The target is a Gfo/Idh/MocA family protein from Pseudomonadota, possibly just one domain of it: MTSDAVRIGVAGLGRAFMLMLPTFCADTRVRLVACAAPRAESRDAFEAEFGGTGYSDVEAMAADPEVEAIYVATPHQMHAEHVE

The starting binder is a 125-residue nanobody: QVQLQESGGGLVQAGGSLRLSCAASGRTDFIFKMGWFRQAPGKEREFVAAITAIRGITKYVDSVKGRFTISRDNSKNTVYLEMNSLKPEDTAVYYCGASEEFISIDYFSETVTYWGQGTQVTVSS

The two are predicted to dock like this:
């Protein structure tokens, strides 16, 4: 386990997140430590698979001192719209 | 669209063993959980075992704990059910199921969206 990995909070646990799973699992420079999603059942799945802490909203997750960066897991098309 | 194909069923004496396989094909990128259910004649289908795609977290019905083991191959498109110490009450059609929902394995039964056609397991006394 490397302490150099960026500790990431994931906002959203839908299909966009699921598309990123191979990348998250393969990249040793990233560690998932928190998630924010409205369903407890999804947060429970995240905690079981990755550990860390589930939050019901992004603001609460952003306040977690373990979270160094937030990944917003939106569909690729919608993510491009936010950037523009 | 995902297709599930079971294999490995058959007739076996009580105390014997069988290994079931379920191969998933098609658009499998979103399959998070796979598992097994069984249905005996005149009974409702019941959950047997499930496994998750990421860490391989497993869940079993109590009646098979210690006797059945669910596992996945390295591709994560095929799951296996190793059944040991089989009993006549294990006789059933065994169905493979798959779920795309990223929610706790505790909710696997409620979230299955793809089913195989089933494979018969018959345990003689």
């Amino acid at each position: 386990m490397t302490s150099d990995a960026v500790r990431i909070g994931v906002a959203g646990l839908g299909r966009a997140f699921m598309l990123m799973l191979p990348t998250f699992c393969a990249d040793t420079r990233v560690r998932l430590v928190a998630c924010a999603a409205p369903r407890a059942e999804s947060r429970d799945a995240f905690e079981a698979e990755f550990g860390g802490t589930g939050y019901s909203d992004v603001e609460a997750m952003a306040a977690d001192p373990e979270v160094e960066a937030i990944y917003v897991a939106t569909p690729h098309q919608m993510h491009a719209e936010h950037v523009e | 669209q995902v297709q599930l194909q079971e294999s490995g069923g058959g007739l076996v004496q009580a105390g014997g063993s069988l290994r079931l396989s379920c191969a998933a094909s098609g658009r499998t990128d979103f399959i998070f959980k796979m598992g097994w259910f069984r249905q005996a004649p005149g009974k409702e289908r019941e959950f047997v075992a499930a496994i998750t795609a990421i860490r391989g977290i497993t869940k079993y019905v109590d009646s098979v704990k210690g006797r059945f083991t669910i596992s996945r191959d390295n591709s994560k498109n095929t799951v296996y059910l190793e059944m040991n110490s089989l009993k006549p009450e294990d006789t059933a059609v065994y169905y493979c199921g798959a779920s795309e929902e990223f929610i706790s394995i505790d909710y696997f039964s409620e979230t299955v969206t793809y089913w195989g056609q089933g494979t018969q397991v018959t345990v003689s006394s």

The site is mostly helical and draws on two stretches of the target. One, from L13 to C25, is largely hydrophobic. The other, from R39 to F50, mixes alanines and phenylalanines with acidic E41, D44 and E49.

Every structure and binding outcome here is computed, and none comes from an assay. Each candidate adds mutations to the best nanobody design so far, and numbering runs sequentially along each chain rather than by an antibody scheme.

Is R55->G + I57->R neutral for predicted binding? In CDR2, R55 rests on target E49 and makes a backbone hydrogen bond to it, while I57 lies against target A48 and E49. No, the pair is detrimental. G55 keeps the hydrogen bond but loses the packing, and R57 touches the same residues as before. The lost packing may matter, though either mutation could be responsible.

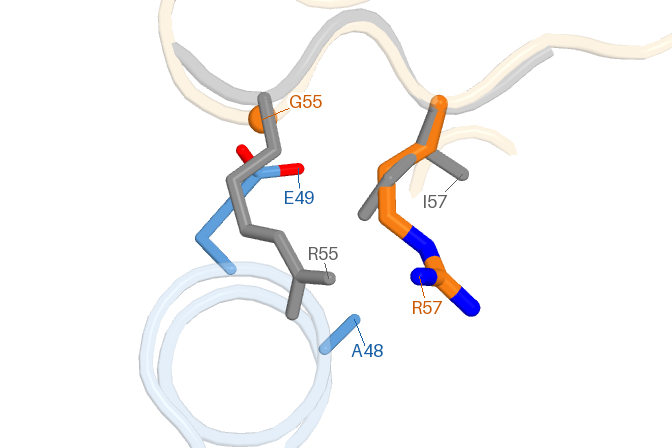
R55->G + I57->R beside target A48 and E49, with old side chains in gray, new ones in orange and target residues in blue. Each close-up shows one of several predicted models, with close polar atoms joined by dashes; a bond that most other predictions lack is treated as absent in the text.

Would T52->F improve the design, given that T52 touches and hydrogen-bonds to target E49? No, it is a large predicted setback, and the nanobody has no reliable placement. Phenylalanine lacks the hydroxyl for that bond and may be too bulky here.

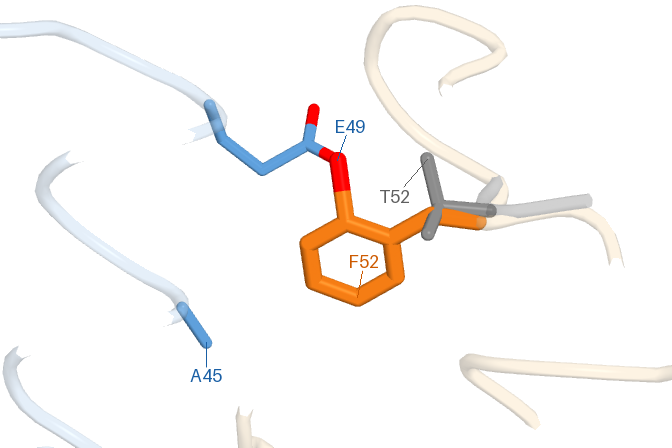
T52->F near target A45 and E49.

In CDR3, I103 sits against target E41 and S42. Would skipping I103->G mean missing a better binder? No, predicted binding falls sharply, leaving the bound arrangement uncertain. Glycine removes the side chain and probably loosens the loop too.

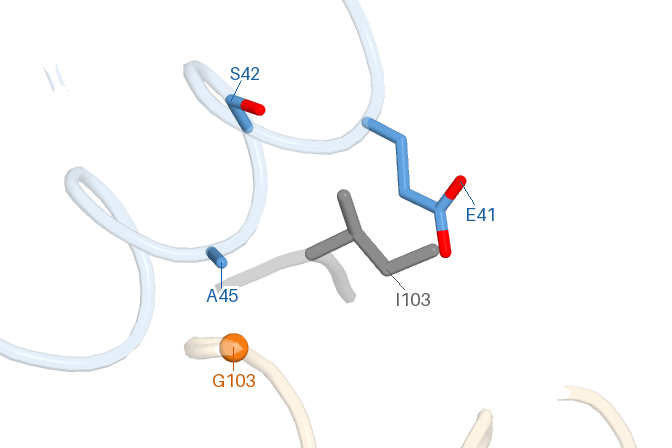
I103->G near target E41, S42 and A45.

Next door, F102 nestles among target L13, F17, M18, A45 and F46, with a backbone hydrogen bond to S42. Is F102->L a neutral change? No, it is predicted to be highly detrimental, and no convincing complex emerges. Leucine is still hydrophobic, so this pocket seems to need the ring's size or shape as well.

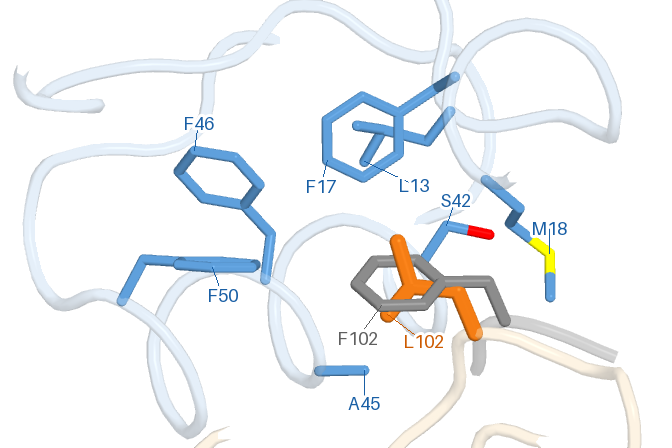
F102->L among target L13, F17, M18, S42, A45, F46 and F50.

Binder F30 covers target R15, M18 and L19, while binder I54 meets target L21, E49 and F50. Would switching to F30->L + I54->F help? No, the prediction is much worse. L30 only grazes M18 and L19, and F54 retains just L21. One side chain may be too small and the other too large, but their effects cannot be separated.

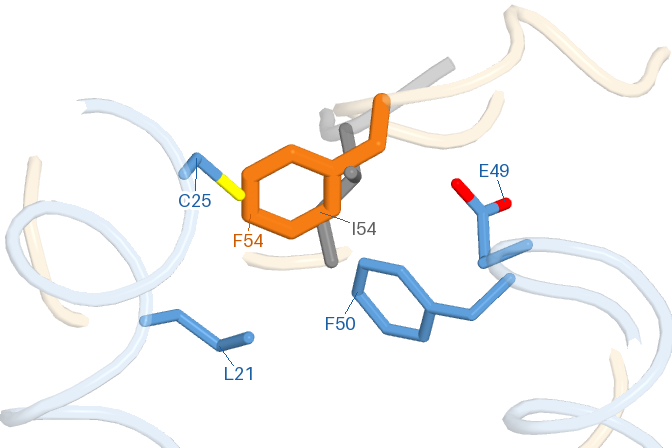
I54->F near target L21, C25, E49 and F50.

Would passing over I54->V, at that same contact with target L21, E49 and F50, cost us a better binder? Yes, it is predicted to bind better and becomes the best design so far. Valine keeps all three neighbors and adds target C25, suggesting that the shorter branched side chain settles in more comfortably.

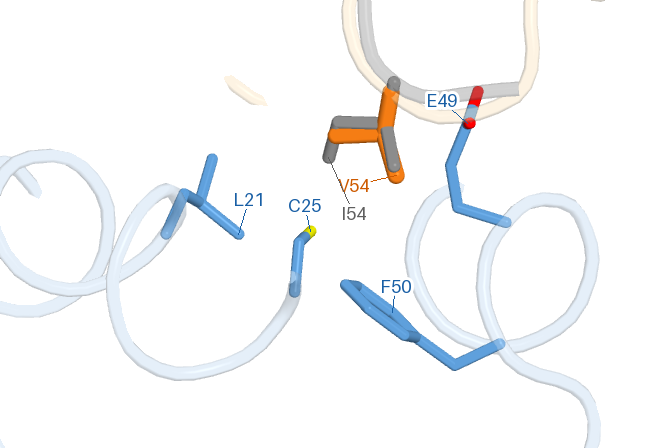
I54->V near target L21, C25, E49 and F50.

Is F32->Y + S104->Y neutral? F32 leans on target E49, and S104 shares a backbone-to-backbone hydrogen bond with target E41. No, the pair benefits predicted binding, and both mutations carry forward. Y32 adds a hydrogen bond to E49 and touches target A45. Y104 keeps the backbone bond while spreading over target D44, A45 and A48. The new polar contact, the broader coverage or both could explain the gain.

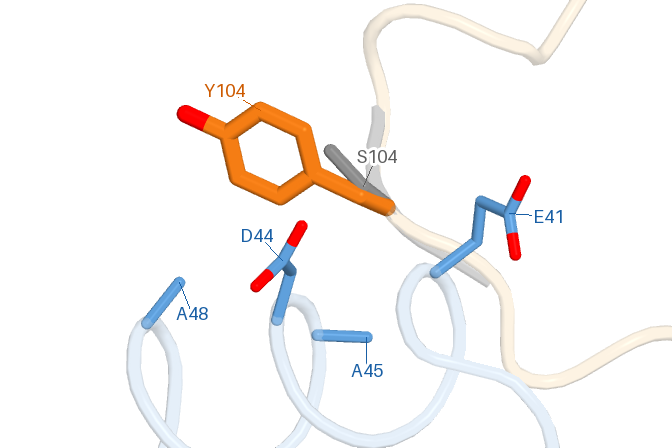
S104->Y alongside target E41, D44, A45 and A48.

Binder I103 now touches target R39, E41 and S42, and binder Y104 spans target E41, D44, A45 and A48. Would I103->G + Y104->T be an improvement? No, it is a predicted setback. G103 merely brushes E41 and A45, while T104 contacts only D44 and loses the backbone bond. The smaller residues probably leave too little of CDR3 against the helix.

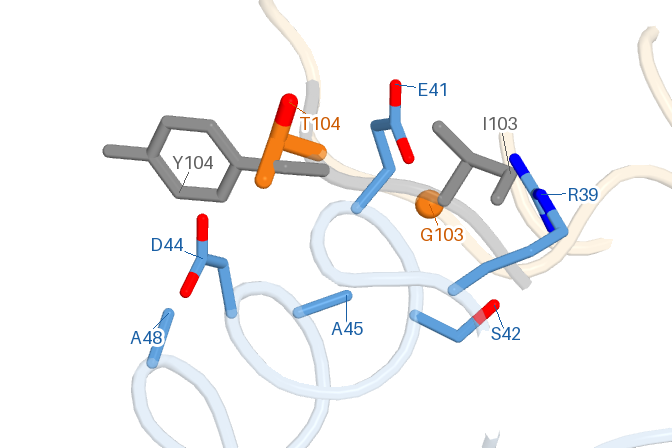
I103->G + Y104->T with target R39, E41, S42, D44, A45 and A48.

In CDR1, F30 now rests on target R15 and L19, while Y32 touches target A45 and hydrogen-bonds to E49. Would dropping F30->Y + Y32->W mean missing a better binder? No, modelled binding declines steeply. Y30 keeps the same partners, but W32 sits against target L21 and E49 without the hydrogen bond. That makes tryptophan a plausible culprit, although this candidate does not isolate it.

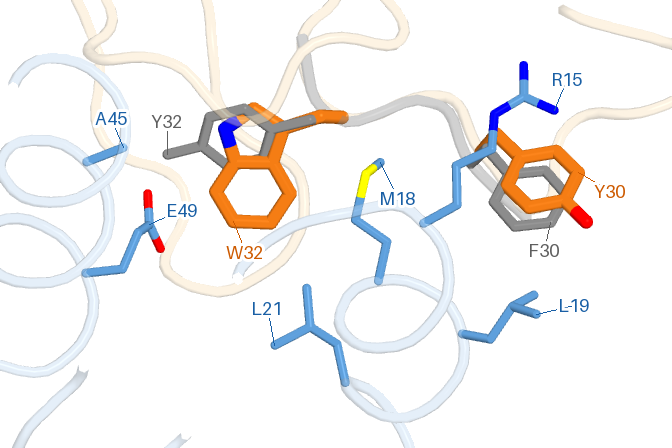
F30->Y + Y32->W with target R15, M18, L19, L21, A45 and E49.

Does V54->T + I57->P leave binding unchanged? V54 contacts target L21, E49 and F50, and I57 covers target A48 and E49. No, the prediction is far worse. T54 trades its packing for a hydrogen bond to E49, and P57 hardly reaches A48. A hydroxyl may suit this partly hydrophobic spot poorly, and proline may distort CDR2.

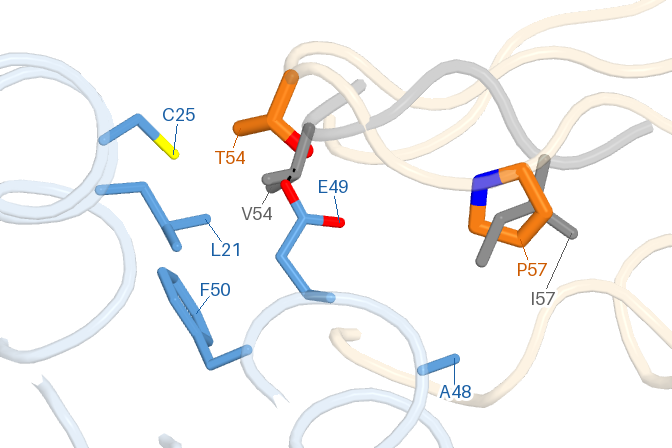
V54->T + I57->P near target L21, C25, A48, E49 and F50.

Would Y32->H improve on the tyrosine that touches target A45 and hydrogen-bonds to E49? No, it is a major predicted setback. Histidine still touches and bonds to E49, but loses A45, while binder I103 loses target R39 and S42. A hydrogen bond alone is apparently insufficient, and tyrosine's longer reach may help seat the loops.

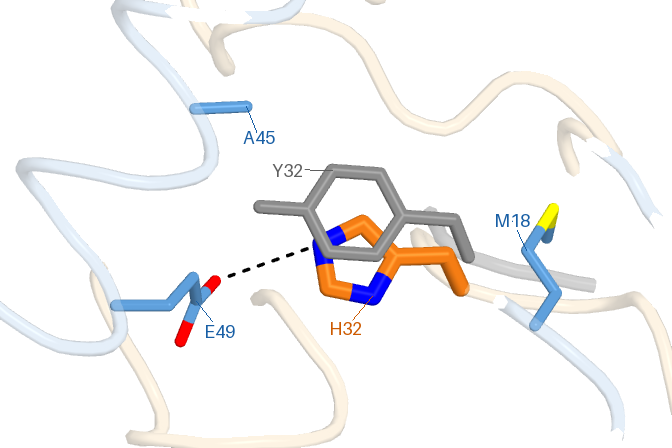
Y32->H near target M18, A45 and E49.

Binder F102 fills the pocket formed by target L13, F17, M18, A45 and F46. Would leaving out F102->Y overlook a better binder? No, predicted binding declines. Y102 keeps those contacts, reaches target L21, and hydrogen-bonds to target E49 and the F46 backbone. Meanwhile, binder T52 loses its bond to E49 and binder V54 its contact there. The new hydroxyl may disturb interactions worth more than those it adds.

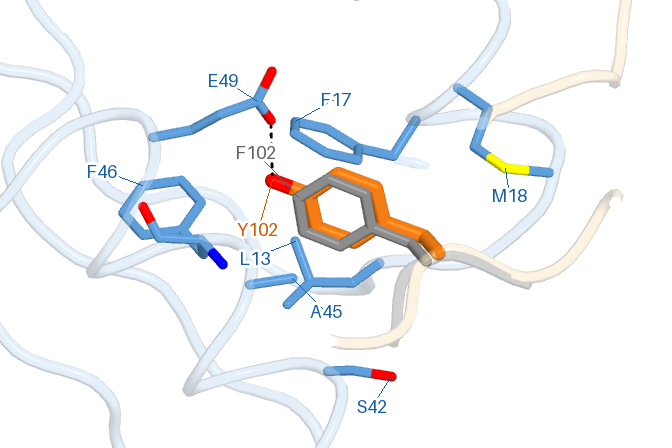
F102->Y among target L13, F17, M18, S42, A45, F46 and E49.

Is it neutral to make F30->Y + F102->Y, changing the ring on target R15 and L19 along with the one in the pocket? No, it is strongly detrimental in the prediction. Y30 keeps its neighbors, and Y102 again bonds to target E49 as binder T52 lets go. Since F102->Y alone costs less, F30->Y probably adds a penalty, though its contacts do not show why.

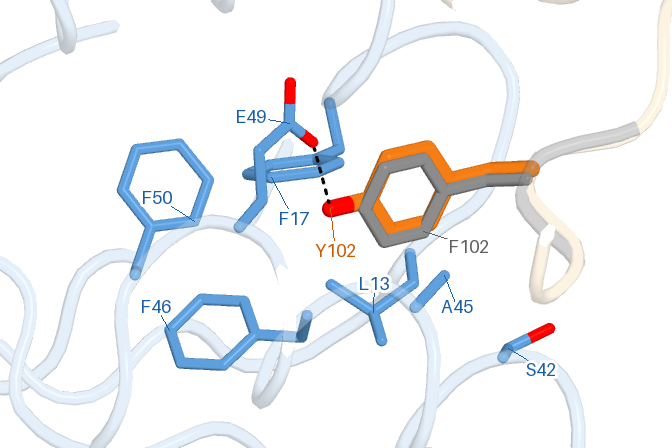
F102->Y with target L13, F17, S42, A45, F46, E49 and F50.

With I57 on target A48 and E49, and F102 in its hydrophobic pocket, would I57->L + F102->L beat the best design so far? No, it is predicted to be far worse, with no dependable binding geometry. The earlier result for F102->L suggests that losing the ring is enough to explain this, so we learn little about L57.

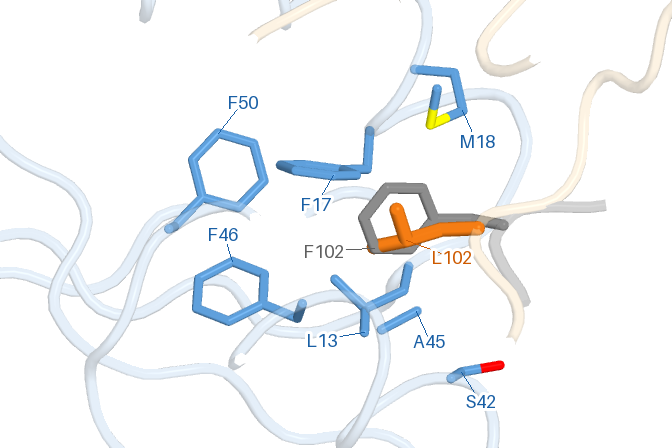
F102->L surrounded by target L13, F17, M18, S42, A45, F46 and F50.

Neither K33 in CDR1 nor E110 in CDR3 makes lasting contact with the target. Would dropping K33->S + E110->A mean missing a better binder? Yes, predicted binding improves, and both mutations are kept. The new residues make no lasting contact either. Binder V54 regains target C25, while binder Y32 and I103 lose some packing, so contacts do not explain the gain. An indirect effect on loop shape is possible.

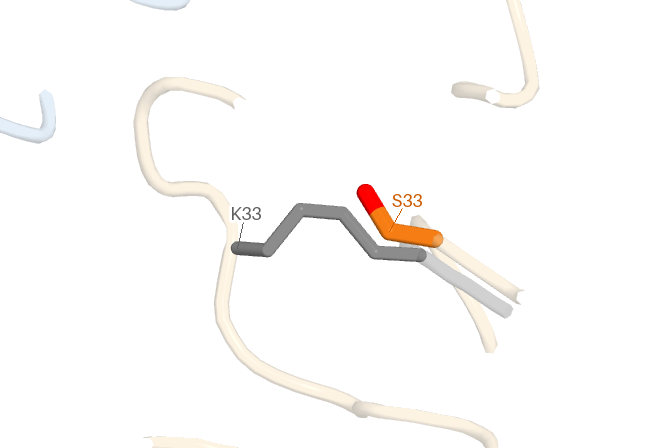
K33->S, with no target residue close enough to draw.

Is V54->I + I103->G neutral, when V54 touches target L21, C25, E49 and F50, and I103 rests on target E41? No, predicted binding suffers greatly, and the nanobody cannot be placed with confidence. This fits the earlier single mutations, which favored valine at 54 and isoleucine at 103.

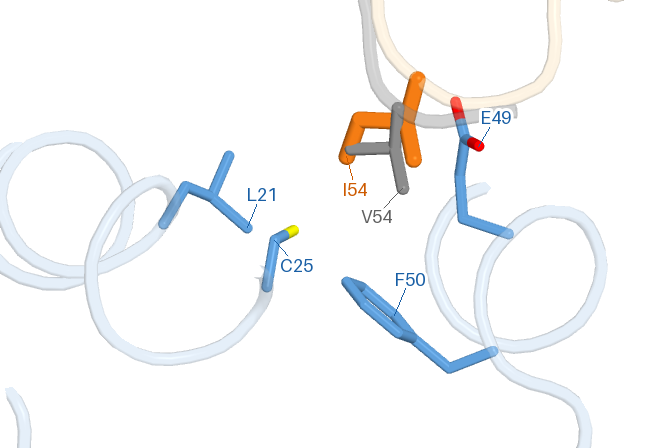
V54->I near target L21, C25, E49 and F50.

Would D29->N be an upgrade, at a CDR1 position that only skims target M18? No, it is a lateral move in predicted binding and is not carried forward. N29 lightly brushes target M18 and L19, so the charge at this edge position probably matters little.

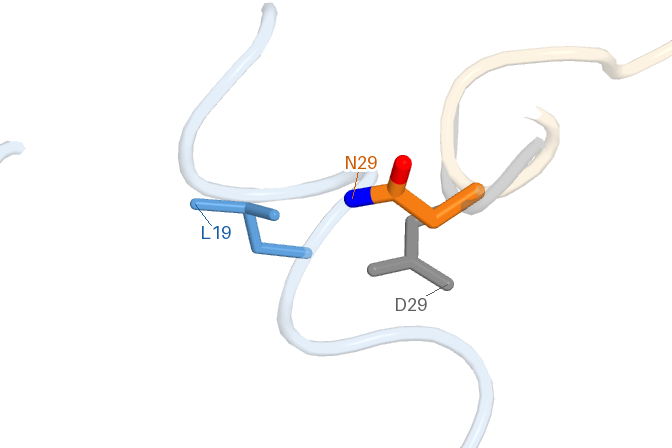
D29->N near target L19.

The best design overall carries F32->Y + K33->S + I54->V + S104->Y + E110->A. It has a confidently modelled interface and is predicted to bind far better than the start: QVQLQESGGGLVQAGGSLRLSCAASGRTDFIYSMGWFRQAPGKEREFVAAITAVRGITKYVDSVKGRFTISRDNSKNTVYLEMNSLKPEDTAVYYCGASEEFIYIDYFSATVTYWGQGTQVTVSS

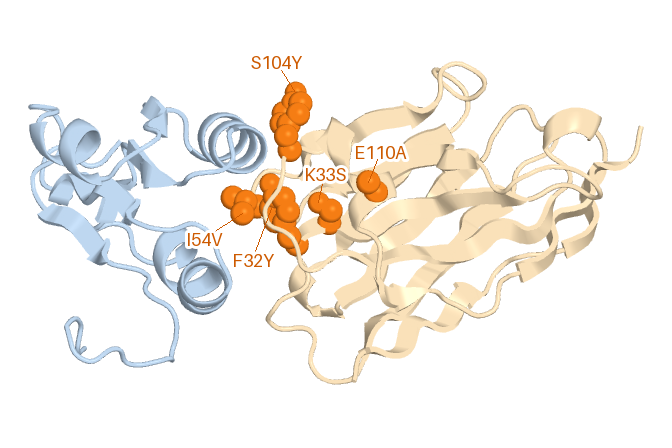
The final complex, with the target in pale blue, the binder in pale orange and the mutated side chains as orange spheres.

For this target, the predictions favor a binder anchored by phenylalanine at 102, in the pocket of target L13, F17, M18, A45 and F46. Leucine does much worse there, and even tyrosine loses ground despite its extra contacts. Around that anchor, they favor substantial side chains, with binder I103 and Y104 lying along the target helix from E41 to A48. Binder Y107 also touches target E41, and binder E101 forms a salt bridge with target R39, though neither is varied here.

Target E49 is the other focus. The favored arrangement offers it hydrogen bonds from binder Y32, T52 and the R55 backbone, with binder I57 packed alongside. Binder position 54 appears to want a compact hydrophobic residue against target L21, C25 and F50, and position 30 a phenylalanine over target R15 and L19. Small, uncharged residues at binder 33 and 110 are favored as a pair, for reasons that remain unclear.

The predictions argue against glycine at binder 103, a bulky ring at 52, histidine at 32, and new hydrogen bonds that disrupt the existing ones to target E49. Tryptophan at 32, phenylalanine or threonine at 54, and proline at 57 also look risky, although each appears only alongside another mutation.